An arginine, the only one in the sequence, stands out among the largely glycine-rich and hydrophobic loops of this binding site. The target was UDP-N-acetylbacillosamine N-acetyltransferase from Fusobacterium perfoetens, possibly a single domain of it, and the binder was an 87-residue minibinder. All structures and outcomes here were predicted by models, and none was checked by experiment.

Target sequence: MDHDCVIADYTHISIGAHVAGTVNIGECTWIGAGAIVCNNLSICAECMIGAGALVLRNIIDSGTYIGVPAKLKE

Starting binder: SSSALNAAAALSRLLLKMAEKIEEIVPEDEEDDERREERMEEIAEAFGERYSSVEEDILAGRISEERFEEALEEIDDVVEEIEARLH

Predicted structure:
């Protein structure tokens, strides 16, 4: 987890996950194994970021995001 | 376990290299955030199409070190293909 991040309560950052600089992560959000959150992004509360997901954009709707690039799972 | 640790590390290495290459292709100096995001997403989709099976193999523990290292090195070639699409 890089500098200048704000990580809220009840979050989980799994093994091998990388959270770049200046990232905000809302409450109860989970970052899956080996996932990457690019710099200068915000992820809202109550998200599940899947293993191996690449987050390139702000996430403003709670839900499960998977893939490269990370997208809301239907 | 050490298998889960290896899979997570491999995923991280693969994705970090993708992210680094995306930054090289789409420089930060774009003033329009939405336009920059669209270009980055297009590039990431190309990587996703090419590497979805590799990610599945990593998660399932089916990837050898040799195959994984080849996948990492192939990212440079994928960049050339992606740049051709952007023109």
């Amino acid at each position: 987890m890089d500098h200048d991040c704000v990580i809220a309560d009840y979050t989980h950052i799994s093994i091998g996950a990388h959270v770049a600089g200046t990232v905000n992560i809302g409450e109860c959000t989970w970052i899956g194994a080996g996932a990457i959150v690019c710099n200068n992004l915000s992820i809202c509360a109550e998200c599940m970021i899947g293993a191996g997901a690449l987050v390139l954009r702000n996430i403003i709707d709670s839900g499960t995001y998977i893939g490269v690039p990370a997208k809301l799972k239907e | 376990s050490s298998s889960a640790l290896n899979a997570a590390a491999a995923l991280s290495r693969l994705l970090l290299k993708m992210a680094e290459k995306i930054e090289e292709i789409v420089p930060e100096d774009e003033e329009d955030d939405e336009r920059r995001e669209e270009r980055m997403e297009e590039i990431a989709e190309a990587f996703g199409e090419r590497y979805s099976s590799v990610e599945e193999d990593i998660l399932a523990g089916r990837i050898s070190e040799e195959r994984f290292e080849e996948a990492l090195e192939e990212i440079d070639d994928v960049v050339e293909e992606i740049e051709a699409r952007l023109h």

On the binder's first helix, Leu5 and Ala8 lay against target Ile15, Leu11 against Gly52, Leu15 against Ile36 and Gly52, and Leu16 against His18 and Ile36. Binder Ser12 hydrogen-bonded to the backbone of target Gly16. On the second helix, Glu37 and Glu41 formed salt bridges with that arginine, Arg57, while Ala44 and Glu45 rested on target Pro69, with Glu45 also pairing with Lys71. Each trial edited the binder and was compared with the parent, the best design up to then.

Trial 1 combined Leu16→Trp, Ala44→Trp and Glu45→Trp, and was computed to be strongly unfavorable. The model could no longer place the binder with confidence. Bulky indoles may have crowded the surfaces at target His18, Ile36 and Pro69, but their separate effects were not resolved.

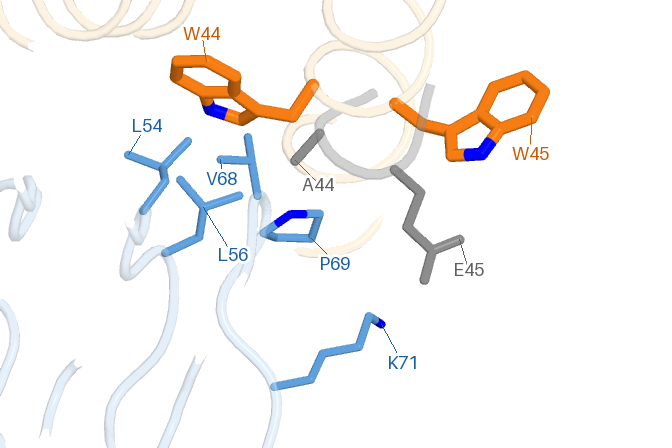
Ala44→Trp and Glu45→Trp near target Leu54, Leu56, Val68, Pro69 and Lys71, with old side chains gray, new ones orange and target residues blue. Throughout, dashed lines are the polar contacts of just the one model drawn; the discussion ignores those that don't recur across predictions.

In trial 2, Leu11→Ser gave a large predicted loss. Leucine had covered target Gly52, and with serine no reliable complex emerged. Glycine leaves its backbone exposed, and a short polar side chain probably could not reach across to cover it.

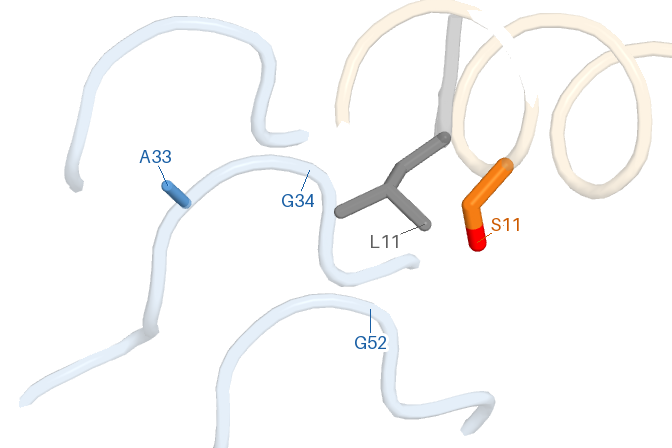
Leu11→Ser beside target Ala33, Gly34 and Gly52.

Leu16→Val, in trial 3, was predicted to be severely damaging, leaving the binding mode uncertain. Valine is hydrophobic, but it is shorter and branches next to the backbone, so it may have fallen short of target His18 and Ile36.

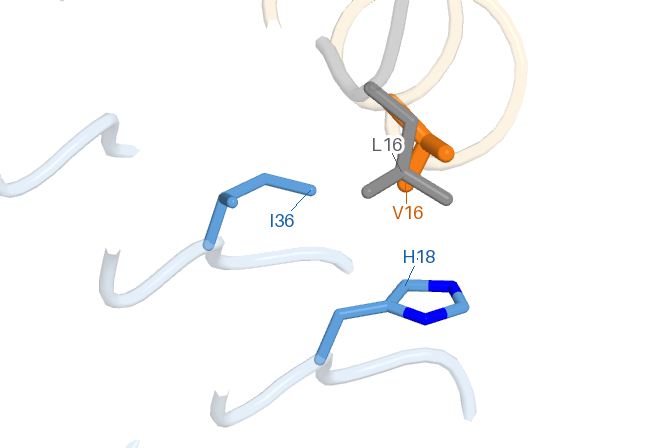
Leu16→Val beside target His18 and Ile36.

Trial 4 tried Leu16→Tyr, and the predicted effect was strongly negative. Again no dependable arrangement was found. Since both a smaller and a larger residue had fared badly, the space at target His18 and Ile36 seemed closely matched to leucine.

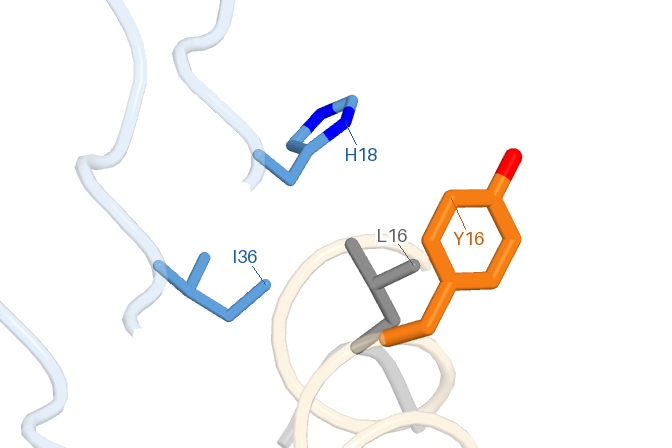
Leu16→Tyr beside target His18 and Ile36.

Trial 5 brought together Ile22→Trp, Ala44→Ile and Glu45→Leu, for a large predicted loss and an uncertain complex. Binder Ile22 had only grazed target Leu54 and Leu56, while the other two positions faced Pro69. Added bulk or removal of the charge paired with target Lys71 could have contributed, but no single edit could be blamed.

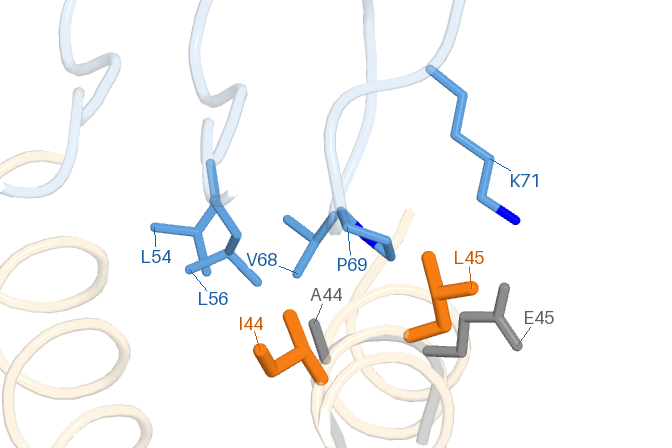
Ala44→Ile and Glu45→Leu, laid onto the parent's pose, near target Leu54, Leu56, Val68, Pro69 and Lys71.

Trial 6 tested Ala44→Trp alone, which was computed to be highly unfavorable. This edit was enough to leave the docking unresolved. Alanine's methyl group had sat directly against target Pro69, suggesting that the helix passed too close there to admit an indole.

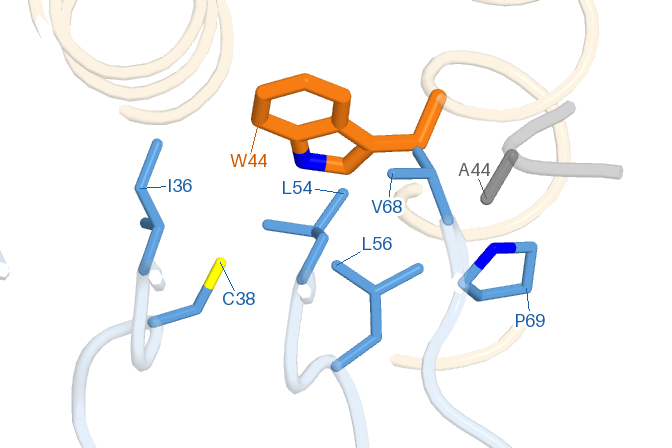
Ala44→Trp near target Ile36, Cys38, Leu54, Leu56, Val68 and Pro69.

For Glu55→Asp in trial 7, the predicted effect was sharply negative, with no trustworthy placement of the binder. Glutamate had only brushed target Gly52 and Val68, so the contacts did not explain the size of the loss. Aspartate's weaker helix preference was one possible cause.

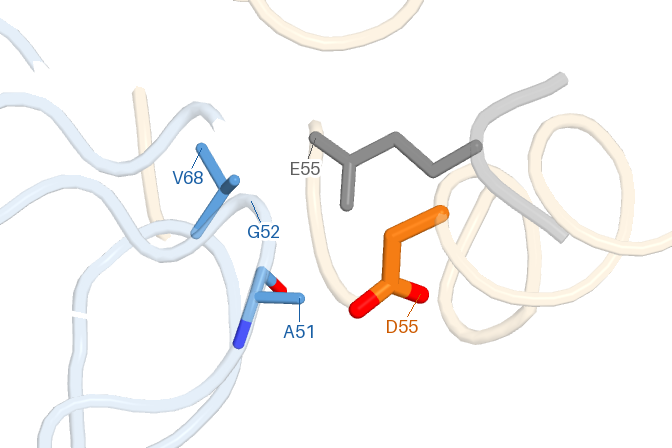
Glu55→Asp near target Ala51, Gly52 and Val68.

Trial 8 introduced Ala46→Leu, a predicted gain. Neither residue at this second-helix position touched the target consistently. Leucine may have improved the binder's internal packing, though the contacts offered no direct explanation. This design became the parent.

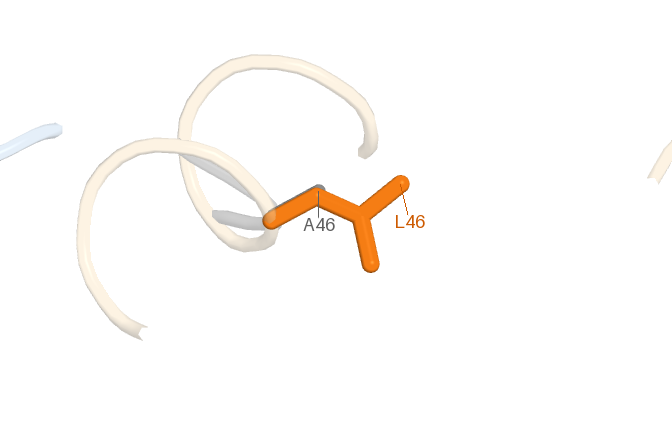
Ala46→Leu, with no target residue close enough to be drawn.

Trial 9 repeated Leu11→Ser on the new parent, and it was again predicted to be very damaging. Leucine here had covered target Gly34 as well as Gly52, and the serine variant had no convincing binding mode. The dependence on position 11 thus held in both backgrounds.

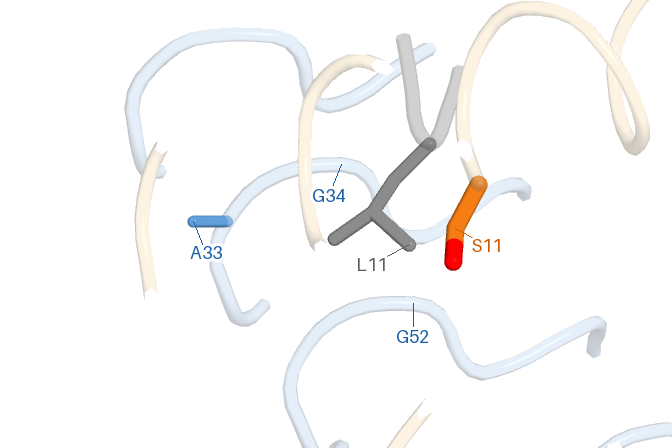
Leu11→Ser near target Ala33, Gly34 and Gly52.

Ala8→Ser was computed to be unfavorable in trial 10. Serine still lay against target Ile15, as alanine had. The likely cost was chemical, since a hydroxyl is a poorer neighbor for isoleucine and serine supports a helix less well.

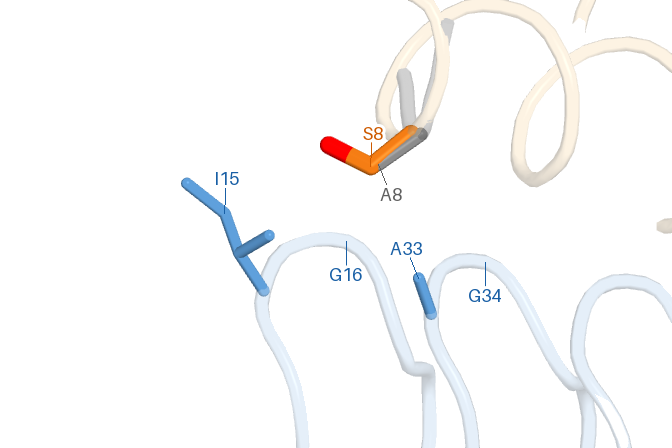
Ala8→Ser near target Ile15, Gly16, Ala33 and Gly34.

In trial 11, Leu5→Phe, Leu11→Arg and Glu45→Ala were together predicted to be tolerated, with little net change. Phe5 stayed on target Ile15. Arg11 lay over target Gly52 and hydrogen-bonded to its backbone, suggesting that a long, flexible side chain could stand in for leucine. Ala45 lost the salt bridge to Lys71 and only skimmed Val68 and Pro69.

Elsewhere, binder Ser12 moved its hydrogen bond from Gly16 to the Gly34 backbone and Glu41 reached Leu56, while Ala8 left Ile15 and Leu15 left Ile36. Gains and losses may have cancelled, and the parent was kept.

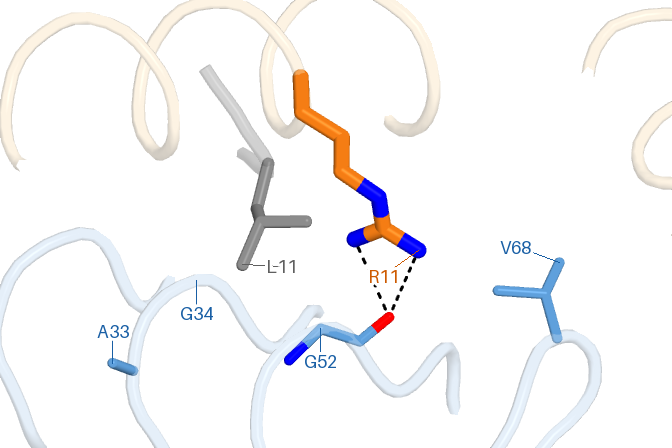
Leu11→Arg near target Ala33, Gly34, Gly52 and Val68.

Trial 12 combined Ala8→Val, Glu45→Arg and Leu59→Met, with a negative predicted effect. Val8 touched target Ala33 in addition to Ile15, but Arg45 gave up the salt bridge and put a positive charge where glutamate had paired with Lys71. Met59 lost a faint contact with target Ala51, and binder Leu11 slipped off Gly34. The extra contact at position 8 did not rescue the combination.

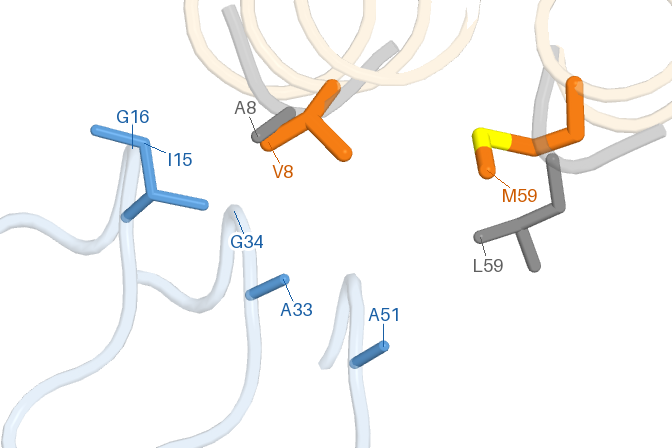
Ala8→Val and Leu59→Met near target Ile15, Gly16, Ala33, Gly34 and Ala51.

Glu45→Gln, in trial 13, was computed to be about neutral and was not carried forward. Glutamine kept the contact with target Pro69 but lacked the salt bridge to Lys71, and binder Leu11 lost touch with Gly34. That charge pair therefore appeared dispensable.

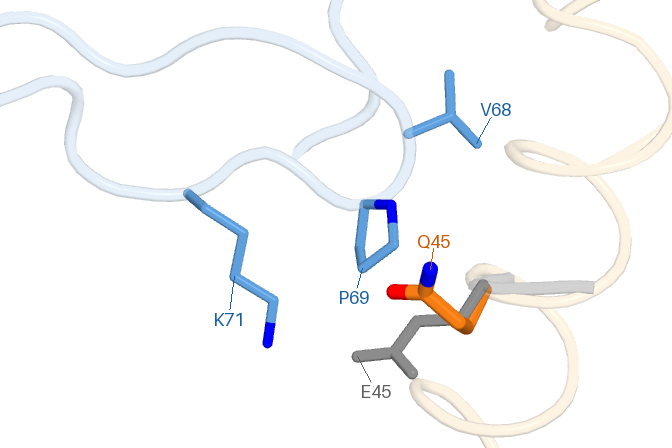
Glu45→Gln beside target Val68, Pro69 and Lys71.

Trial 14 made Leu11→Ile, and the predicted loss was large. No well-defined complex remained. Isoleucine matches leucine in size and hydrophobicity, so its branch next to the backbone probably spoiled the fit over target Gly34 and Gly52. Reach and shape seemed to matter more here than hydrophobicity alone.

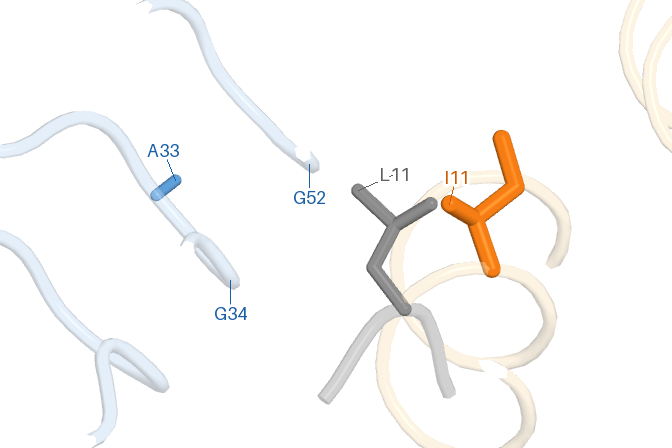
Leu11→Ile beside target Ala33, Gly34 and Gly52.

In trial 15, Ala19→Leu was predicted to be advantageous. Alanine had lightly touched target Cys38 and Leu54, and leucine lightly touched Ile36, Cys38 and Leu56. Binder Met40 and Glu41 also settled against Leu56, although Leu11 left Gly34. The larger side chain may have helped both helices seat around this hydrophobic patch, and the edit was retained.

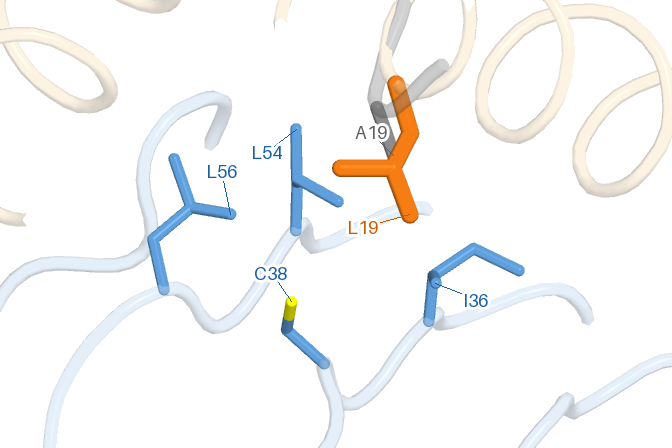
Ala19→Leu near target Ile36, Cys38, Leu54 and Leu56.

Trial 16 joined Glu23→Gln, Glu31→Pro and Glu37→Trp, and the predicted effect was positive. Position 23 went from grazing target Cys38 to hydrogen-bonding with Asn39. Trp37 spread across target Leu41, Arg57 and Asn58, where the parent's glutamate had met only Arg57, and an indole suits both leucine and arginine as neighbors. Pro31 lay in a binder loop without lasting target contact, and Glu45 lost its salt bridge to Lys71. The credit could not be divided, and all three edits passed into the parent.

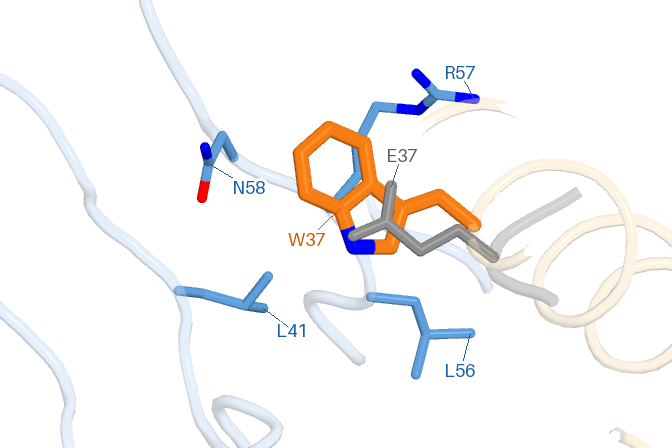
Glu37→Trp near target Leu41, Leu56, Arg57 and Asn58.

Leu11→Tyr, Leu15→His and Met40→His, made together in trial 17, were computed to be strongly unfavorable, and the binder's position became uncertain. The original side chains had covered target Gly52, Ile36 and Leu56. Rigid, more polar rings probably suited these surfaces poorly, though none of these edits was tested alone.

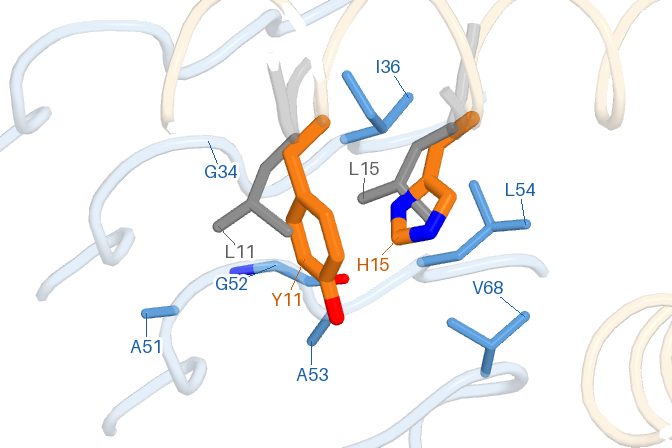
Leu11→Tyr and Leu15→His near target Gly34, Ile36, Ala51, Gly52, Ala53, Leu54 and Val68.

Trial 18 made Trp37→Leu, a predicted loss. Leucine kept the contact with target Arg57 but missed Leu41 and Asn58. Binder Gln23 lost its hydrogen bond to Asn39, and Glu41 left Leu56 and Pro69, although Glu45 regained its salt bridge to Lys71. The broad indole thus appeared to support neighboring contacts as well as its own.

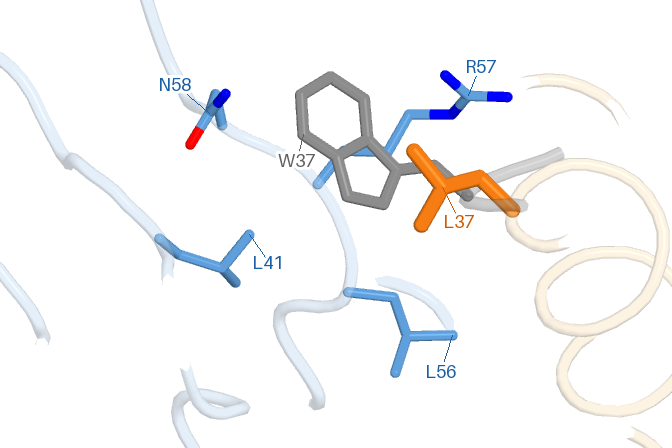
Trp37→Leu near target Leu41, Leu56, Arg57 and Asn58.

The best design was that of trial 16, carrying Ala19→Leu, Glu23→Gln, Glu31→Pro, Glu37→Trp and Ala46→Leu. It represented a large predicted gain over the start, and its interface was modelled with confidence.

Final binder: SSSALNAAAALSRLLLKMLEKIQEIVPEDEPDDERRWERMEEIAELFGERYSSVEEDILAGRISEERFEEALEEIDDVVEEIEARLH

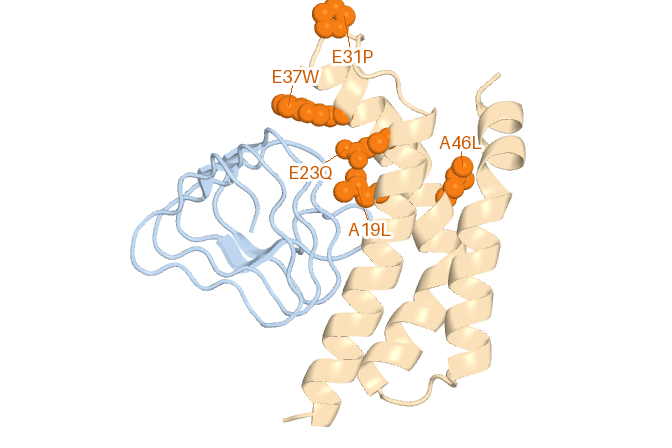
The final complex, with the target pale blue, the binder pale orange and side chains that differ from the start shown as orange spheres.

Against this target, the predictions favored a closely fitted, mostly nonpolar first helix. It used Leu5 and Ala8 on target Ile15, Leu11 over Gly52, Leu15 and Leu16 around Ile36 and His18, and Leu19 on Cys38. Binder Ser12 and Gln23 supplied hydrogen bonds to the Gly16 backbone and Asn39.

On the second helix, they favored a broad aromatic at position 37 across target Leu41, Arg57 and Asn58, with Met40 on Leu56 and a small Ala44 against Val68 and Pro69. Binder Glu34 paired with Arg57, and Glu41 with both Arg57 and Lys71, whereas the charge at position 45 seemed optional. Leucine was preferred to alanine at position 46, away from the interface. The predictions argued against serine at binder position 8, serine or isoleucine at 11, valine or tyrosine at 16, leucine in place of tryptophan at 37, tryptophan at 44 and aspartate at 55.